# Mutations in an antibody Fv against a Dietzia HNH endonuclease family protein

The target was an HNH endonuclease family protein from Dietzia: MDRSAAGCEVSTGILVDPYTGRLVDAGVTGVRGIHVDHIYPLAAAWDLGAWRWRPERRAAFANDVDRNLLAVIGSVNSAKGDATPEDWMPPDVARHCFYAARYLTAAIAYGLPVTNADHQVLAKAVSRCPVGD

The starting Fv, numbered sequentially along each chain: VH: QVQLQQSGAELVRPGASVTLSCKASGYTFTPRAIHWVKQTPVHGLEWIGTIRPGSGYTAYNQKFKGKAILTAGKSSSTAYMELRSLTSEDSAVYYCTGEYNDPIYWGQGTLVTVSA VL: DVVMTQTPLSLPVSLGDQASISCRSSQSLLDIFRKNALHWYLQKPGQSPNLLIYKVSNRASGVPDRFSGSGSGTDFTLKISRVEAEDLGVYFCSQSGSHILTFGGGTKLEIK

The predicted pose of the binder on its target:
């Protein structure tokens, strides 16, 4: 993977969109076509308890590159919006295991709840995970 | 598109209770939060409380704790507010508002009149 | 609590005038979770408040481009470039950037 280290420019890199599996040449689409998504949405986190957190914890969650941020195709990110798994899952079913694992990891790391409806969708997605992952 | 339909006007006696409803309707509808707001000429718009139907969590304005009780029926897409121990100071128009991806849609309001 | 202070309380205008309404919050509305959560409504007699502008500057669907919003942090402004008769009523600002909602006291836009 060829990423420019000199200024966060992507000139020759290929992104495999984690939600669709589509290849995107960042050199052609530019950075404008690639968004940063919060896997566990900020609005959902707020509604489910983050409003009680100190501002520093909210900032840590919002900026947690390792747990809760993904680079994605802008149009896919716009379709997701602030939806939780009940209302939106990645369009490619092959990505459901990945998404559910990441969503639950973020929730566990920050002590965020998962609603019963979201849990049912996430549990179904996790059941599709390969054995021995 | 998204519409919040509130229950009809109420004329009630002091000391009674009343339950107001707010039904979300429209396309695919899943409110993140339903807020309740009181409007009077003296105080303007006052936030009463919020219910998050997915989790059942509630938050209340301290002024309205014990006065208002918020519940929701998730499958019916309906939020409810019970107002208890009514006095003339509870006479007002009560609104529900829905928070979605676009933040705020308002119901048409419910007039509550408390008459001795 | 986040206090919203709205000025003026009454704004008499002639049709065609430019109008400007100010809203100031007692706390900054820059939280990363709820950035720019400042909204403007118009309430006409006998009606519920109708959303005009959300998140400082975004016009709600069907709102004419003569309405514009601006501001950041604690100071926010609603402008009407050319007032029409349908614009008369009471304007409210509100914040949803904390865990509660609070509202400005309102500005009555009325004919001189």
């Amino acid at each position: 993977m060829d990423r420019s280290a000199a200024g966060c420019e992507v000139s020759t890199g290929i992104l495999v969109d984690p939600y669709t599996g589509r290849l995107v040449d960042a050199g052609v689409t530019g950075v404008r076509g690639i968004h940063v998504d919060h896997i566990y949405p900020l609005a959902a986190a707020w509604d489910l308890g983050a409003w009680r957190w100190r501002p520093e914890r909210r900032a840590a969650f919002a900026n947690d590159v390792d747990r809760n941020l993904l680079a994605v195709i802008g149009s896919v990110n716009s379709a997701k919006g602030d939806a939780t798994p009940e209302d939106w899952m990645p369009p490619d079913v092959a990505r459901h295991c990945f998404y559910a694992a990441r969503y639950l990891t973020a929730a566990i790391a920050y002590g965020l709840p998962v609603t019963n409806a979201d849990h049912q969708v996430l549990a179904k997605a996790v059941s599709r995970c390969p054995v021995g992952d | 598109q998204v519409q919040l339909q509130q229950s009809g006007a109420e004329l009630v006696r002091p000391g009674a209770s009343v339950t107001l409803s707010c039904k979300a309707s429209g396309y695919t509808f899943t409110p993140r939060a339903i807020h309740w707001v009181k409007q009077t000429p003296v105080h303007g718009l006052e936030w009463i409380g919020t219910i998050r139907p997915g989790s059942g969590y509630t938050a209340y304005n301290q002024k309205f704790k014990g006065k208002a009780i918020l519940t929701a029926g998730k499958s019916s897409s309906t939020a409810y507010m019970e107002l208890r121990s009514l006095t003339s100071e509870d006479s007002a128009v009560y609104y529900c508002t829905g928070e979605y991806n676009d933040p705020i849609y308002w119901g048409q309001g419910t007039l509550v009149t408390v008459s001795a | 609590d986040v206090v919203m202070t709205q000025t003026p309380l009454s704004l008499p205008v002639s049709l065609g005038d430019q109008a400007s309404i100010s809203c100031r919050s007692s706390q900054s509305l820059l939280d990363i979770f709820r950035k720019n959560a400042l909204h403007w409504y118009l309430q006409k007699p006998g009606q519920s408040p109708n959303l005009l502008i959300y998140k400082v500057s975004n016009r709600a669907s069907g709102v004419p481009d003569r309405f514009s919003g601006s501001g950041s942090g604690t100071d926010f402004t609603l402008k009407i470039s050319r007032v029409e008769a349908e614009d008369l009523g009471v304007y409210f600002c509100s914040q949803s950037g904390s865990h509660i909602l609070t509202f400005g006291g309102g500005t009555k836009l009325e004919i001189k």

All structures and binding outcomes described here were computed, and none was measured.

## Heavy-chain Arg52Asp

Arg52Asp, in CDR-H2, was predicted to be strongly deleterious relative to the starting design. The arginine had lain against target Asp47 and formed a salt bridge with it, whereas the mutant could not be placed reliably on the target. Reversing the charge probably turned an attraction into a repulsion between carboxylates. Arg52 was retained.

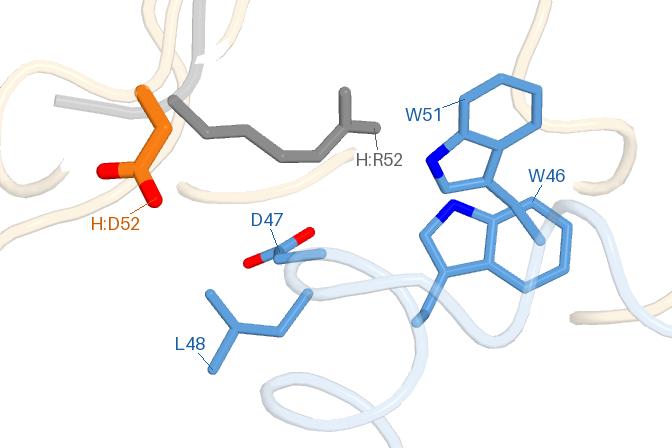
Heavy-chain Arg52Asp overlaid on the earlier pose, with the old side chain gray, the new one orange, and target Trp46, Asp47, Leu48 and Trp51 blue. Here and below, any dashes link polar atoms that lie close in one sampled model; the text follows the consensus of the predictions, so the two can differ.

## Light-chain Ser98Gly

The CDR-L3 mutant Ser98Gly was a far poorer predicted binder than the starting design and was discarded. The serine had only grazed target Trp46, so its contacts did not explain why the mutant lacked a credible binding mode. Glycine widens the range of backbone conformations and may have loosened the loop.

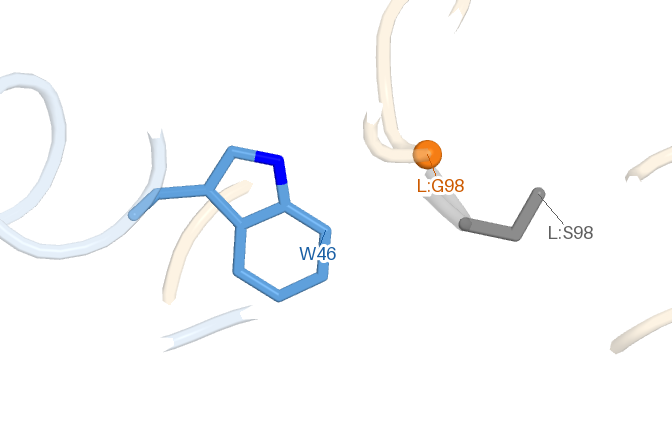
Light-chain Ser98Gly beside target Trp46.

## Light-chain Phe33Ile

With Phe33Ile in CDR-L1, the Fv was predicted to bind better, and this mutant became the running best. The phenylalanine had spread across target Leu42, Ala45, Trp46, Ala50, Arg58 and Phe61, a mostly hydrophobic, helical surface. Isoleucine kept only the contacts with Leu42, Trp46 and Arg58. A compact, branched side chain may have covered this patch without the crowding of a rigid ring, since touching more residues need not mean fitting them better.

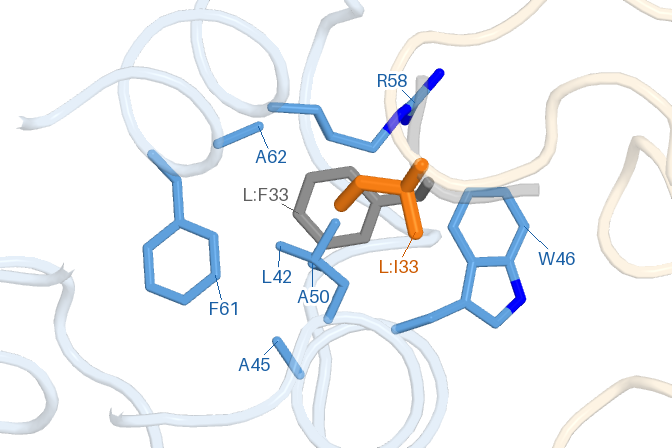
Light-chain Phe33Ile among target Leu42, Ala45, Trp46, Ala50, Arg58, Phe61 and Ala62.

## Light-chain Ile33Glu

Ile33Glu, at the same CDR-L1 position, was predicted to bind far worse than the running best. The packing of isoleucine against target Leu42, Trp46 and Arg58 gave way to a complex with no dependable geometry. Although that arginine offered a positive charge nearby, stripping water from a carboxylate in such nonpolar surroundings probably cost too much. Ile33 stayed.

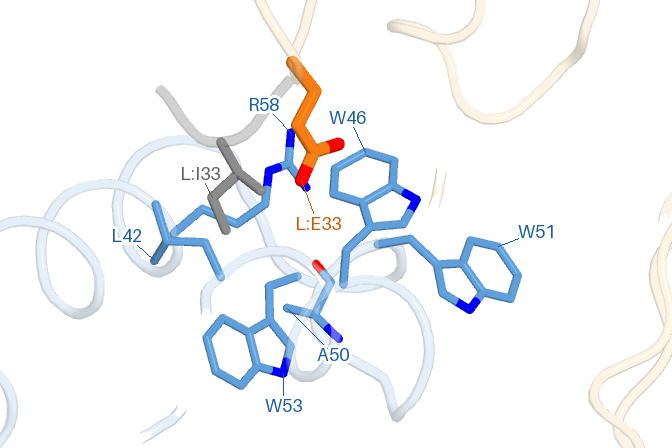
Light-chain Ile33Glu superimposed on the earlier pose, near target Leu42, Trp46, Trp51 and Arg58.

## Light-chain Asp31Lys

The CDR-L1 mutation Asp31Lys gave a much poorer predicted binder and was not kept. The aspartate had formed a salt bridge with target Arg58, and with lysine the orientation of the Fv became uncertain. The likely cause was the loss of that pairing, compounded by a positive charge facing the arginine.

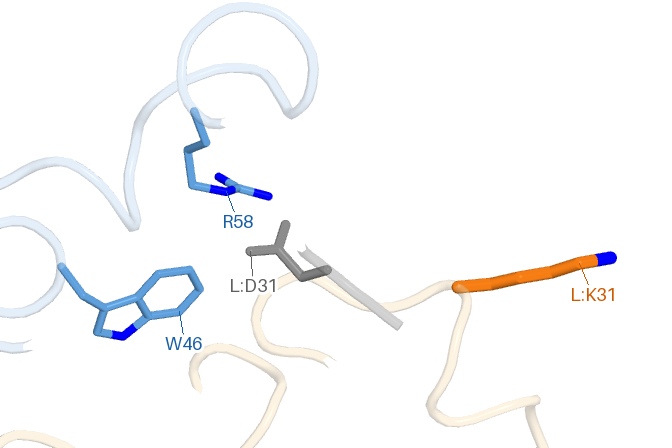
Light-chain Asp31Lys placed on the earlier pose, with target Trp46 and Arg58.

## Light-chain Arg34Tyr

Arg34Tyr, also in CDR-L1, was predicted to be highly deleterious, leaving the running best unchanged. The arginine had rested on target Trp46, but no convincing complex emerged with tyrosine. A flexible, positively charged side chain can settle over an indole ring in a cation–π interaction, which a neutral aromatic residue may have been unable to replace.

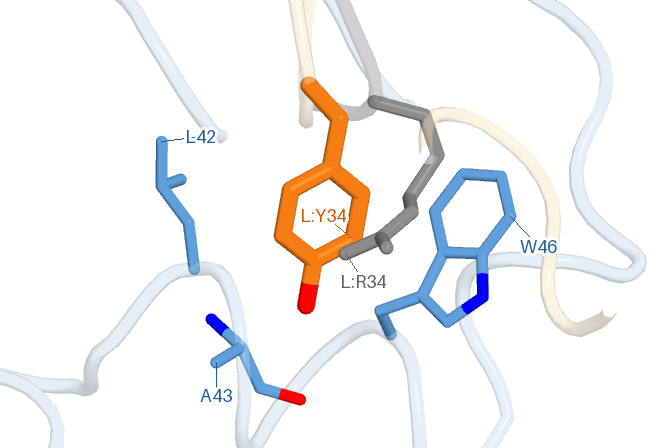
Light-chain Arg34Tyr with target Leu42, Ala43 and Trp46.

## Light-chain Ile32Pro

The CDR-L1 mutation Ile32Pro was predicted to be beneficial and joined Phe33Ile in the running best. Isoleucine had contacted target Arg58, Ala59 and Ala62, while proline reached only Arg58 and Ala59. No new contact accounted for the gain. Because its ring restricts the backbone, proline may have held the loop in a shape suited to the target helix.

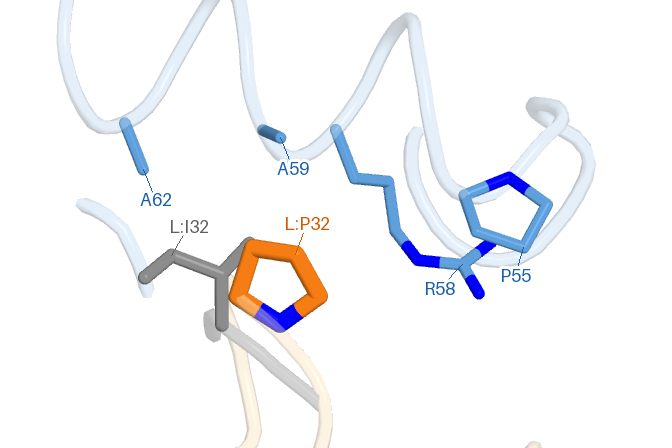
Light-chain Ile32Pro alongside target Pro55, Arg58, Ala59 and Ala62.

## Heavy-chain Pro31Arg

The CDR-H1 mutant Pro31Arg was predicted to bind much worse and was set aside. Proline had packed against target Leu48. Arginine instead made a hydrogen bond to target Thr84 and salt bridges to target Glu86, Asp87 and Asp118. Meanwhile, heavy-chain Thr28 lost its hydrogen bond to target Asp87, and the backbone of heavy-chain Ala33 lost its bond to target Asp47. The new ion pairs, which carry a desolvation cost, apparently could not make up for disturbing the rest of the loop.

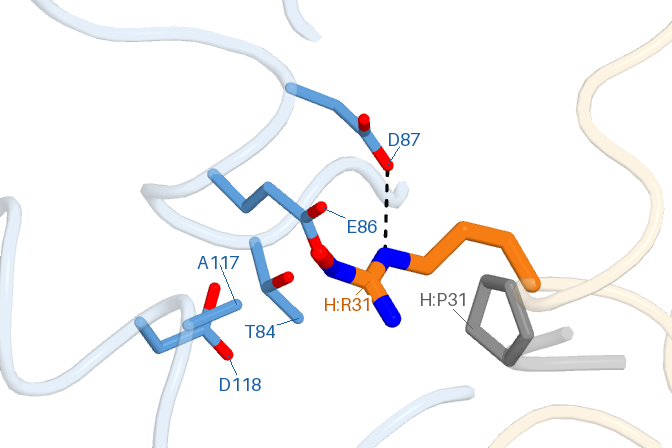
Heavy-chain Pro31Arg with the earlier binder overlaid on the new pose, near target Thr84, Glu86, Asp87 and Asp118.

## Light-chain Ile33Phe

Ile33Phe restored the original CDR-L1 residue, now beside Pro32, and produced a far poorer predicted binder. The ring kept the isoleucine's contacts and added target Ala45, Ala50, Phe61 and Ala62, but the Fv moved on the target. Heavy-chain Tyr57 came against target Asp47, and heavy-chain framework residue Lys74 paired with target Glu86.

CDR-H1, however, lost the hydrogen bonds from Thr28 to target Asp87 and from the Ala33 backbone to target Asp47, along with the packing of Pro31 on target Leu48. Accommodating the ring seemed to compromise the fit of the other chain, and isoleucine was retained.

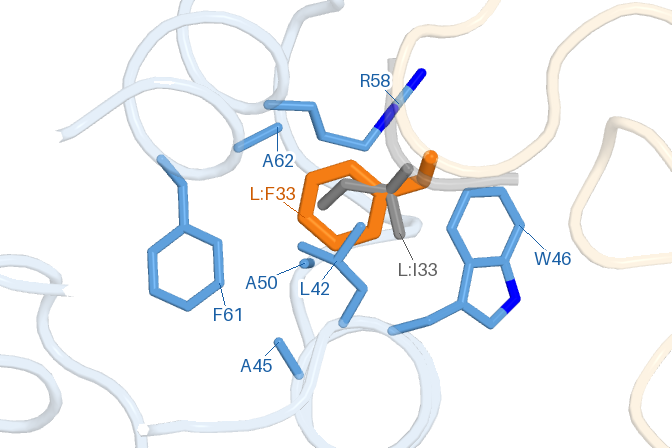
Light-chain Ile33Phe surrounded by target Leu42, Ala45, Trp46, Ala50, Arg58, Phe61 and Ala62.

## Light-chain Arg34Leu

With Arg34Leu in CDR-L1, the Fv was predicted to bind far worse, so arginine remained. Where arginine had lain on target Trp46, leucine yielded no trustworthy arrangement. Together with the tyrosine mutant, this suggested that hydrophobic surface alone was insufficient and that the charge or reach of arginine mattered.

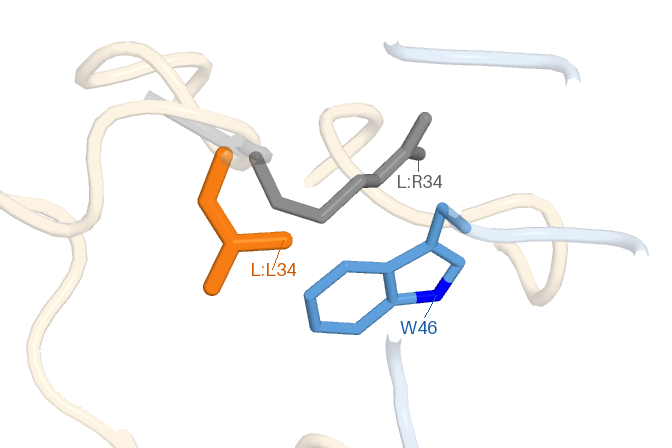
Light-chain Arg34Leu next to target Trp46.

## Heavy-chain Ser55Ala

Ser55Ala, in CDR-H2, made a better predicted binder and was carried forward with light-chain Ile32Pro and Phe33Ile. Serine had merely brushed target Asp47 and Leu48, whereas alanine packed against Leu48. Removing the hydroxyl plausibly gave that leucine a more compatible, nonpolar neighbour. Contacts also appeared between heavy-chain Arg32 and target Ala44, and between heavy-chain Tyr100 and target Ala83.

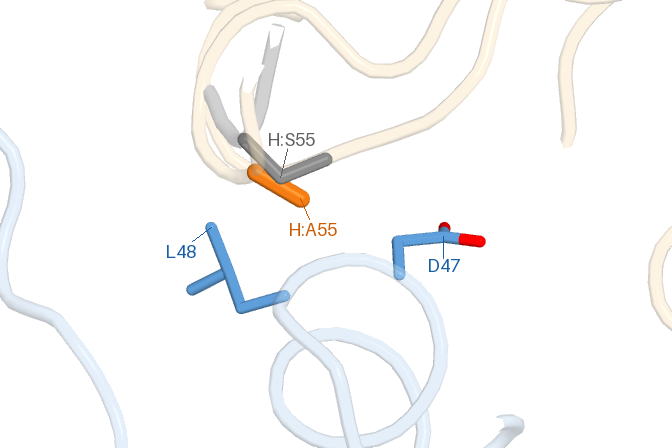
Heavy-chain Ser55Ala beside target Asp47 and Leu48.

## Light-chain Ile33Phe, repeated

Introduced into the running best that now carried heavy-chain Ala55, Ile33Phe was predicted to be deleterious, though less severely than before. The ring again extended beyond the isoleucine's footprint to target Ala45, Ala50, Phe61 and Ala62. In the heavy chain, Arg32 gained a salt bridge to target Asp87, Tyr57 met target Arg52, and Tyr100 met target Ala43.

Against this, heavy-chain Thr28 lost its packing on target Glu86 and its backbone hydrogen bond to target Asp87, and heavy-chain Pro31 left target Leu48. The larger side chain again appeared to come at the expense of CDR-H1, and it was not adopted.

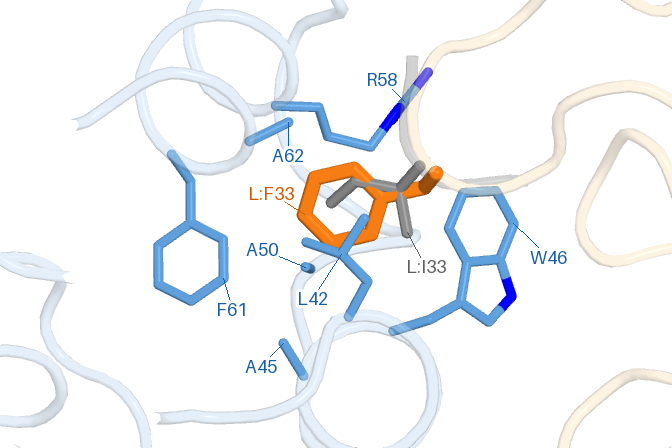
Light-chain Ile33Phe with target Leu42, Ala45, Trp46, Ala50, Arg58, Phe61 and Ala62.

## Heavy-chain Ala33Pro

The CDR-H1 mutant Ala33Pro was a much poorer predicted binder and was dropped. Alanine had hydrogen-bonded through its backbone to target Asp47, which proline scarcely reached. Proline has no amide hydrogen to donate, the most likely reason for the result. Heavy-chain Thr28 gained packing on target Asp87 but lost its backbone bond to that residue and its packing on target Glu86, while heavy-chain Arg32 parted from target Ala43.

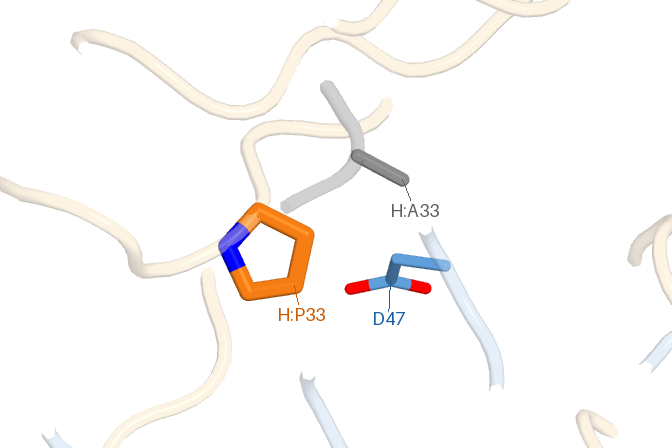
Heavy-chain Ala33Pro near target Asp47.

## Heavy-chain Arg32Pro

Arg32Pro, in CDR-H1, was predicted to be severely deleterious and was not retained. Arginine had packed against target Ala43 and Ala44 and formed salt bridges with target Asp47 and Asp82. Proline made no persistent contact, the Fv changed position, and heavy-chain Thr28 lost its packing on target Glu86 and its hydrogen bonds to target Asp87. The arginine had probably anchored the loop between a helix and a loop of the target.

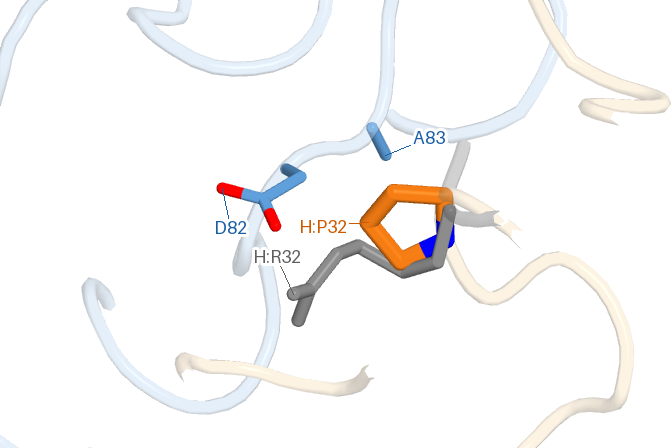
Heavy-chain Arg32Pro with the earlier binder superimposed on the new pose, beside target Asp82 and Ala83.

## The final design

The best design overall combined heavy-chain Ser55Ala with light-chain Ile32Pro and Phe33Ile. It was predicted to bind far better than the starting Fv, and its interface was modelled with confidence.

Its sequence was: VH: QVQLQQSGAELVRPGASVTLSCKASGYTFTPRAIHWVKQTPVHGLEWIGTIRPGAGYTAYNQKFKGKAILTAGKSSSTAYMELRSLTSEDSAVYYCTGEYNDPIYWGQGTLVTVSA VL: DVVMTQTPLSLPVSLGDQASISCRSSQSLLDPIRKNALHWYLQKPGQSPNLLIYKVSNRASGVPDRFSGSGSGTDFTLKISRVEAEDLGVYFCSQSGSHILTFGGGTKLEIK

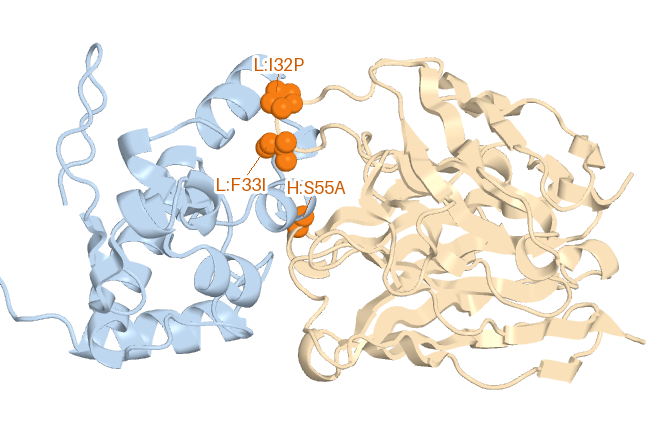
The whole final complex, with the target pale blue, the binder pale orange, and the side chains that differ from the start as orange spheres.

## What this target wants from a binder

At the acidic part of the target, the predictions favored arginine at heavy-chain positions 32 and 52, both pairing with target Asp47 and the former also with target Asp82. They also favored a backbone hydrogen-bond donor at heavy-chain position 33, and compact nonpolar residues, heavy-chain Pro31 and Ala55, against target Leu48. Heavy-chain Thr28, Tyr100 and Asn101 engaged the target loop between Gly81 and Asp87, while heavy-chain Tyr57 and light-chain His99 lay on target Trp51, although none of these positions was varied.

Along the target helices bearing Leu42, Trp46 and Arg58, the preferred light chain had an acid at position 31, proline at 32, a moderately sized aliphatic residue at 33 and arginine at 34.

The predictions disfavored reversing the charge of a salt bridge, introducing proline at heavy-chain position 32 or 33, and placing arginine at heavy-chain position 31. In the light chain, they disfavored glutamate or phenylalanine at 33, tyrosine or leucine at 34, and glycine at 98. Overall, they favored modest side chains that let both chains sit on the target together over larger ones that gained local contacts while disrupting those of CDR-H1.